# Nanobody design against a fervidolysin-like prodomain protein

The target was a fervidolysin-like N-terminal prodomain domain-containing protein from Neocallimastigaceae.

Target sequence: MNFGLDQPKISETEYSPSTLIIFVDSNIGKDDLKKAIEEYQAEVIYDYNSFNSMAIKIPSGKTIEEAIQYFQNVKGVIMVNRDQKSQLF

Starting nanobody, numbered sequentially along the chain: QVQLQESGGGLVQAGGSLRLSCTYSGQNVRILALGWFRQAPGKERETVATILTETDYIQYADAVKGRFTISRDNAKDTVYLEMNSLKPEDTAVYYCASLSFPSPDEVELNWGQGTQVTVSS

Predicted complex (target, then binder):
């Protein structure tokens, strides 16, 4: 129905990015991150060896905020990034 | 989509210095990381230096630590590589690259065209 609301039901979280980019210290490496991804049941989208990073999709049933907190605590992780639009509204 | 353009390559004697520049541009694209990479003939492309744009966290390959410096000038949308104490083994095509979020849930790795650095003994 399009009578001026313009807001789908999920639009309260409008951005809903399901992707995180996780950067790792090159001296520590990505082994602990890879184990954490498997344990969290996230999906690897890309392994960016050039940037010591991985793009992952969070599992259904998790919020992006709790996923960020989970991965920030993984050994070697120096930064976890989300889509900037996710914080609006 | 991020567009990157390298400049500053050339021929230099061992022990010499060069400064590479990379200008980057893109409509409303959030760049997360920038870096310099190199590829010598017959070898795979390797990381030289990377910088995370949010924190300015920098990482260098062991082979260039203490000799190369990555830096940014945000006003000019430019990332630099200052190369000092150059060695013949630094001879390569040097590439600038970015990792970015050009759209929701899409991560993009973009490369420049490369600039040749030749270090003569």

All structures here were computed, and every statement about binding rests on a prediction, not a measurement.

Step 1. G35V+L52V+Y57I was predicted to impair binding severely, so the starting design remained the reference. Binder G35 had grazed target F51, while in CDR2, L52 had rested against target F23, I78 and M79, and Y57 had touched target I78 and hydrogen-bonded to D25. Isoleucine cannot make that bond, but the variant could not be placed reliably, and no single change could be blamed.

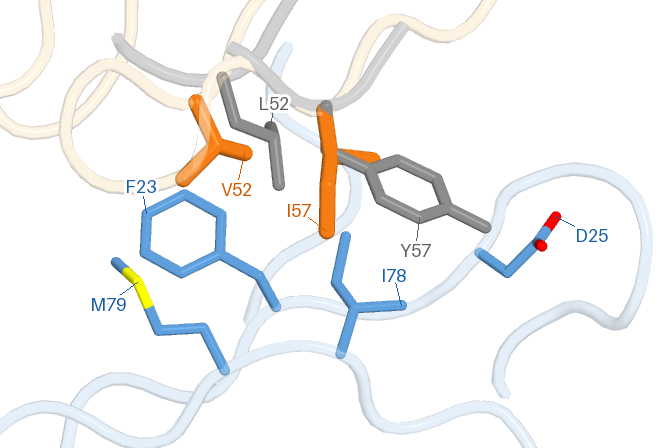
L52V and Y57I near target F23, D25, I78 and M79, with old side chains gray, new ones orange and target residues blue. Dashes in these pictures mark polar contacts in a single prediction; the discussion ignores those that don't recur across predictions.

Step 2. R30H left predicted binding about the same and was not kept. This CDR1 position traded a hydrogen bond to the backbone of target R82 for contact with target Q84, suggesting that the arginine's bond was replaceable.

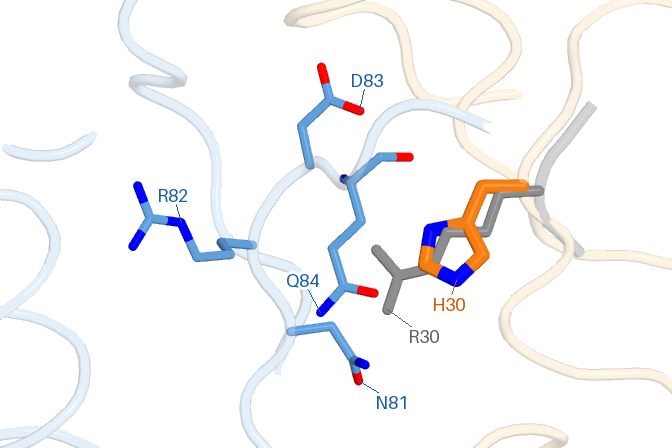
R30H beside target N81, R82, D83 and Q84.

Step 3. V29S was predicted to improve binding and became the reference. Neither side chain touched the target consistently, so the contacts did not explain the gain. A small polar residue may have suited CDR1's conformation better.

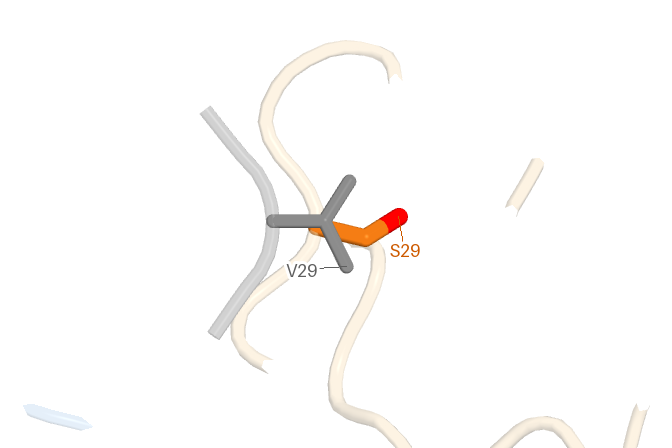
V29S, with no target residue near enough to draw.

Step 4. Y57R+E106S+L109E was predicted to impair binding and was dropped. Binder R57 still touched target I78 but lacked the tyrosine's bond to D25. In CDR3, E109 kept target F51 but lost Y48, and position 106 had no lasting contact before or after. Binder D105 also lost its hold on target P17 and the backbone of S18 and T19. The cost could not be divided among the changes.

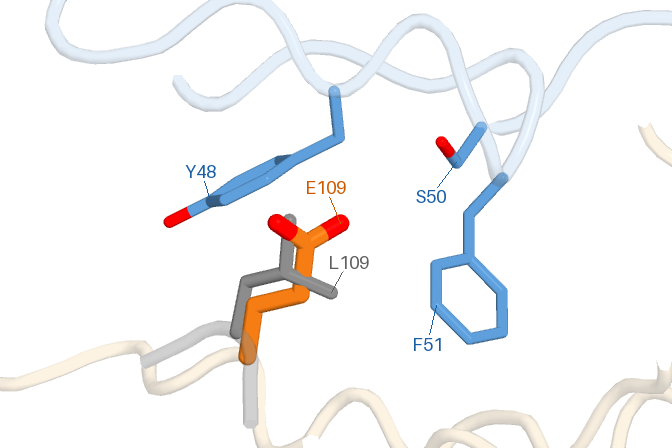
L109E beside target Y48, S50 and F51.

Step 5. A97F+L99Y+D105Y, all in CDR3, was predicted to impair binding sharply and gave no trustworthy complex. Binder A97 had lain against target F51, L99 against target F23, Y48 and F51, and D105 had hydrogen-bonded to target S18 and T19. Larger rings may have crowded the aromatic patch or broken the polar anchor.

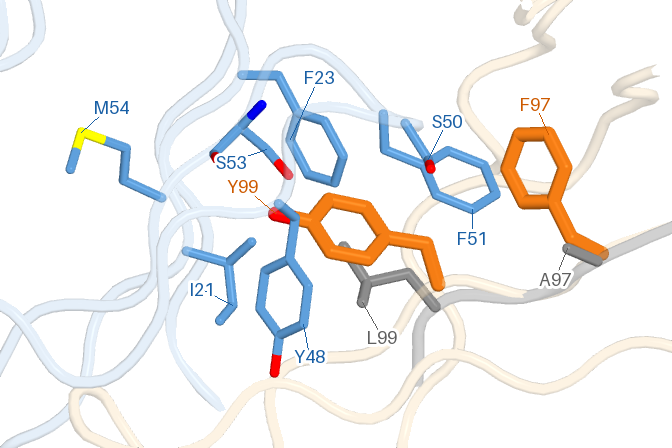
L99Y and A97F, overlaid on the reference pose, near target F23, Y48 and F51.

Step 6. With A33D, the prediction was impaired binding, and the reference stood. The CDR1 aspartate touched target F23 and F51 just as alanine had. Binder R30 gained a hydrogen bond to target N81, while D105 lost packing against target T19. The likely cost was a carboxylate held against nonpolar rings, which cannot replace the water it gives up.

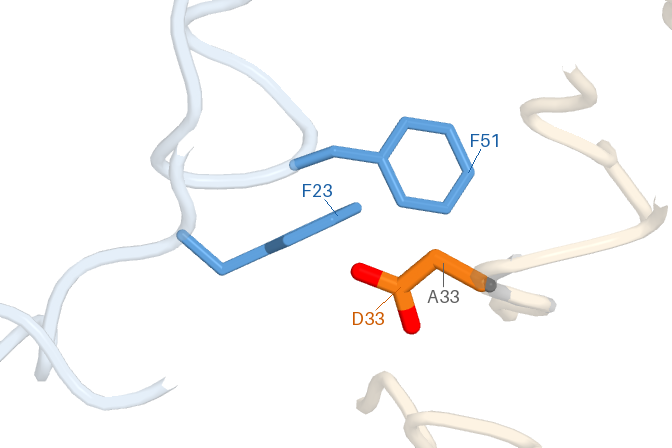
A33D beside target F23 and F51, with the earlier binder overlaid on the new pose.

Step 7. L52D+L99V+D105N was predicted to impair binding greatly, and its placement was too uncertain to read contacts from. It put a charge where binder L52 had met target F23, I78 and M79, shortened L99 at the aromatic patch, and neutralized D105 beside target S18 and T19. Any of these could have contributed.

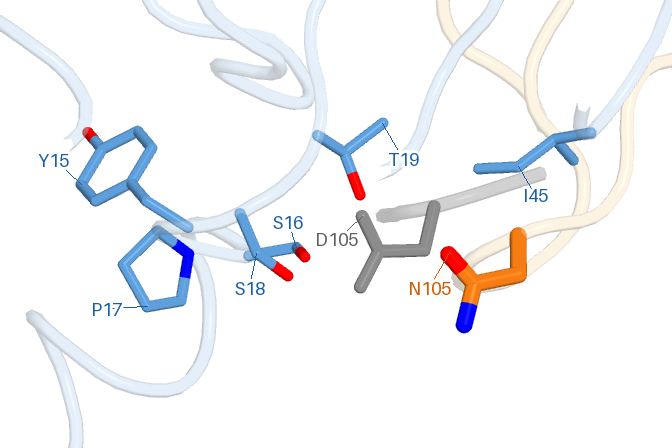
D105N near target P17, S18 and T19.

Step 8. G35K alone was predicted to impair binding severely. The lysine reached target S50 and F51 and hydrogen-bonded to the S50 backbone, but binder F37 and T50 lost target F51, and binder T47 lost its own bond to that backbone. Glycine probably left room for this target loop, which would also fit the result with valine in step 1. New contacts can cost more than they bring if they displace existing ones.

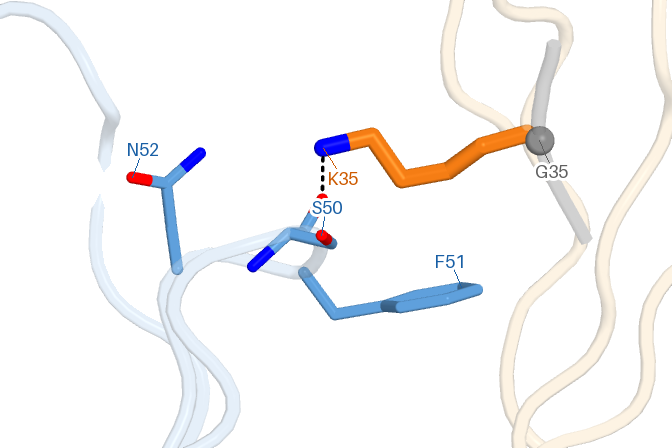
G35K against target S50, F51 and N52.

Step 9. P104L was predicted to impair binding and was set aside. The CDR3 proline had touched target Y15, whereas leucine met target S16 and K85. Binder D105 and V107 gained hydrogen bonds through their backbones, to target D83 and Y48 respectively. However, D105 lost target P17 and its bond to the T19 backbone, and its charge lay near the like charge of D83. Proline's rigidity may have helped position it.

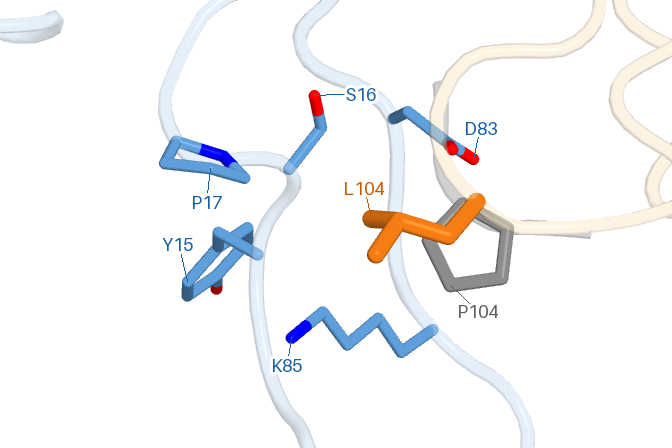
P104L among target Y15, S16, P17, D83 and K85.

Step 10. For L32F, the prediction was a large impairment of binding. The CDR1 leucine had fitted against target I21, F23 and N81, and phenylalanine kept I21 and F23 but lost N81. That modest loss hardly explained the size of the effect; the rigid ring may have been the wrong shape for the site.

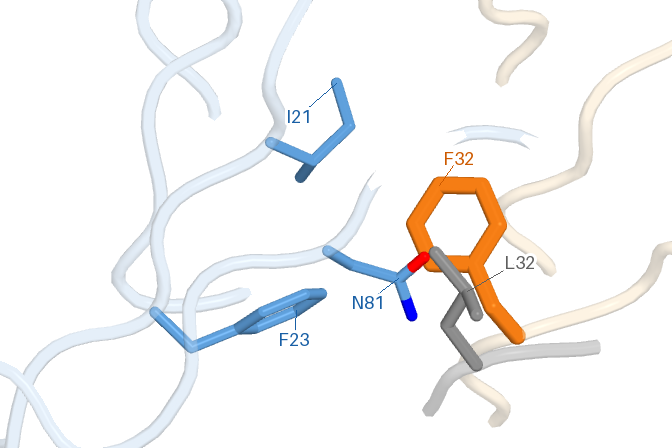
L32F against target I21, F23 and N81.

Step 11. R30S+Y57R+L109E was predicted to improve binding and became the reference. This time binder R57 formed a salt bridge with target D25 while retaining I78, and E109 kept target Y48 instead of F51. Binder S30 gave up the bond to target R82 and touched Q84, to which binder S29 and the F101 backbone now hydrogen-bonded. F101 also gained target L20, though D105 loosened from target P17 to T19. Y57R and L109E had both appeared in step 4, so their value apparently depended on whether R30S or E106S accompanied them.

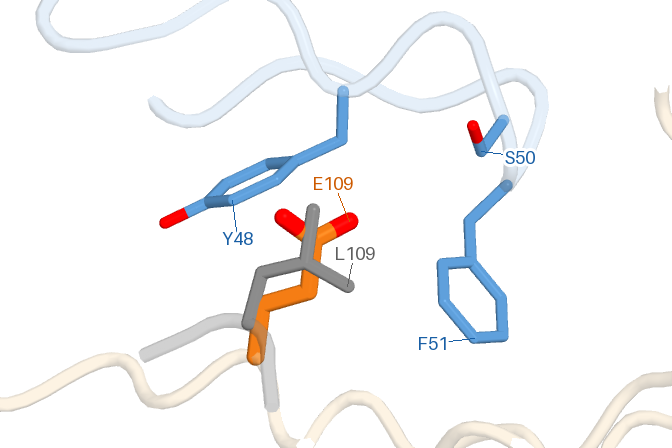
L109E near target Y48, S50 and F51.

Step 12. P102G made little difference to predicted binding and was not adopted. This CDR3 position lost its main-chain hydrogen bond with target K85, binder S29 and S30 left target Q84, and L32 left target I21. Meanwhile, binder D105 regained target P17 and bonded to S18 and T19. The gains and losses may have cancelled.

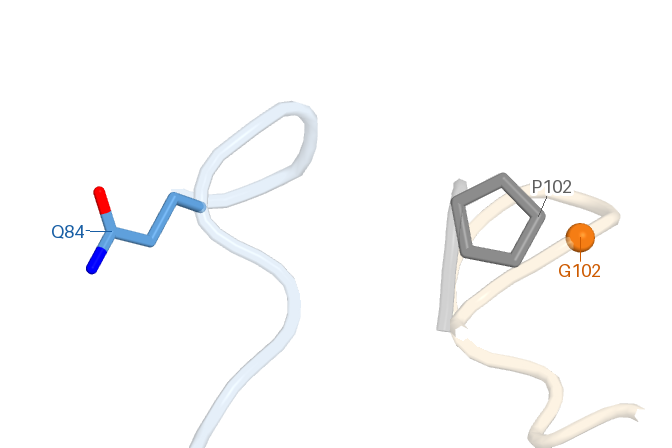
P102G near target Q84.

Step 13. S100G+P102G+V107S was predicted to improve binding, and all three changes entered the reference. Binder S107 kept valine's contacts with target I21 and Y48 and added a hydrogen bond to Y48. G100 brushed target I21, which serine had not reliably reached, and the backbones of binder G102 and N28 bonded to target K85. Binder F101 exchanged target L20 for N81, D105 regained target P17, and S29 and S30 left target Q84. Since P102G alone had been neutral, the gain presumably needed at least one of the other changes, perhaps through the new hydroxyl or a more flexible CDR3.

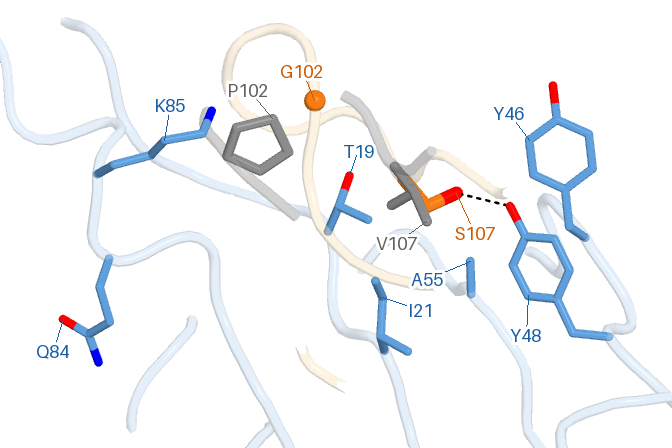
V107S and P102G with target I21, Y48, Q84 and K85.

Step 14. S29N left predicted binding essentially unchanged, and serine stayed. It had only skimmed target K85, and asparagine made no persistent contact. Binder N28 lost its bond to K85 while E109 gained target F51. Either small polar residue seemed acceptable here.

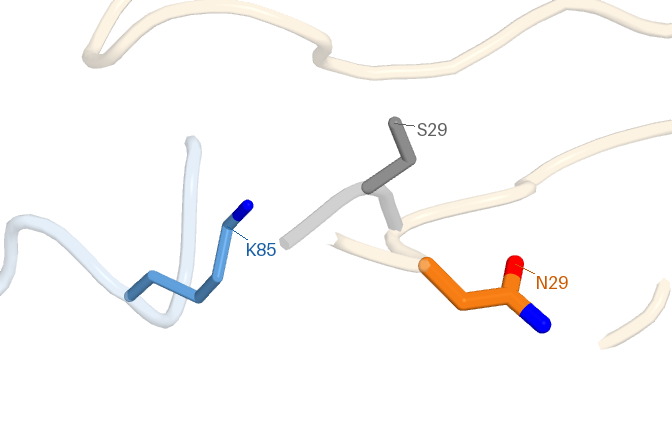
S29N near target K85.

Step 15. S30E had no clear effect on predicted binding and was not kept. Serine had touched target K85, whereas glutamate sat near the negative charge of target D83. Binder P104 gained target F89, and F101 lost target N81. Together with step 2, this suggested a tolerant position, where water may soften repulsion.

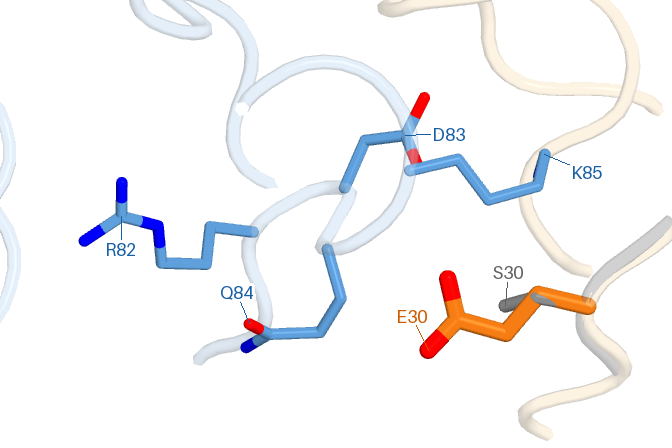
S30E beside target R82, D83, Q84 and K85.

Step 16. L52A+E54D+Q59P, all in CDR2, was predicted to impair binding heavily. Binder A52 retained target M79 but lost F23 and I78, and the shorter D54 touched M79 instead of bonding to target N81. P59 lay against target D25 and I78 but could not reproduce glutamine's hydrogen bonds to target V24 and S26. The binder shifted, making new contacts through T47 and T55 but breaking the salt bridge from R57 to target D25. No change was isolated as the cause.

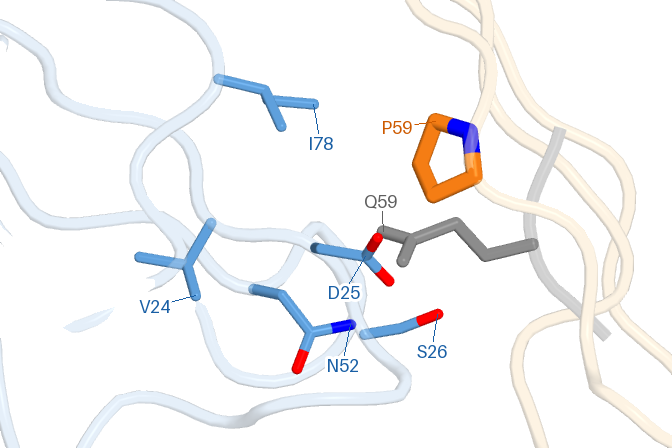
Q59P near target V24, D25, S26 and I78.

The best design was the reference from step 13, carrying V29S+R30S+Y57R+S100G+P102G+V107S+L109E. Its interface was modelled with confidence, and it was predicted to bind far better than the start.

Final sequence: QVQLQESGGGLVQAGGSLRLSCTYSGQNSSILALGWFRQAPGKERETVATILTETDRIQYADAVKGRFTISRDNAKDTVYLEMNSLKPEDTAVYYCASLGFGSPDESEENWGQGTQVTVSS

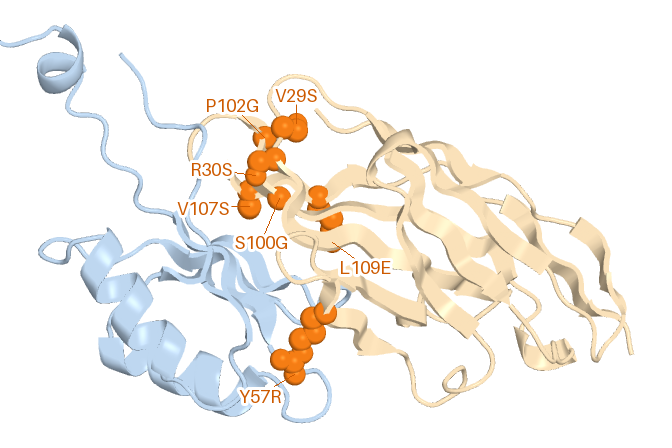
The final complex, with the target pale blue, the binder pale orange and side chains differing from the start as orange spheres.

The predictions favored a close nonpolar fit over target I21, F23, Y48, F51, I78 and M79. The binder supplied it with leucines at 32, 52 and 99, alanines at 33 and 97, T50, and phenylalanines at 37 and 101, with glycine at 35 apparently leaving room for the target. Positions 52, 97 and 99 were altered only in combinations, and 37, 50 and 101 never, so their individual needs remained less certain.

Around that core, the favored design offered polar partners: binder T47 for target S50, E54 for N81, R57 for D25, Q59 for V24 and S26, D105 for S18 and T19, and S107 for Y48. The predictions also favored a small polar residue at binder position 29, proline at 104 and, as part of a combination, glycines at 100 and 102, while position 30 was permissive. They argued against a larger ring at 32, a negative charge at 33 and added bulk at 35.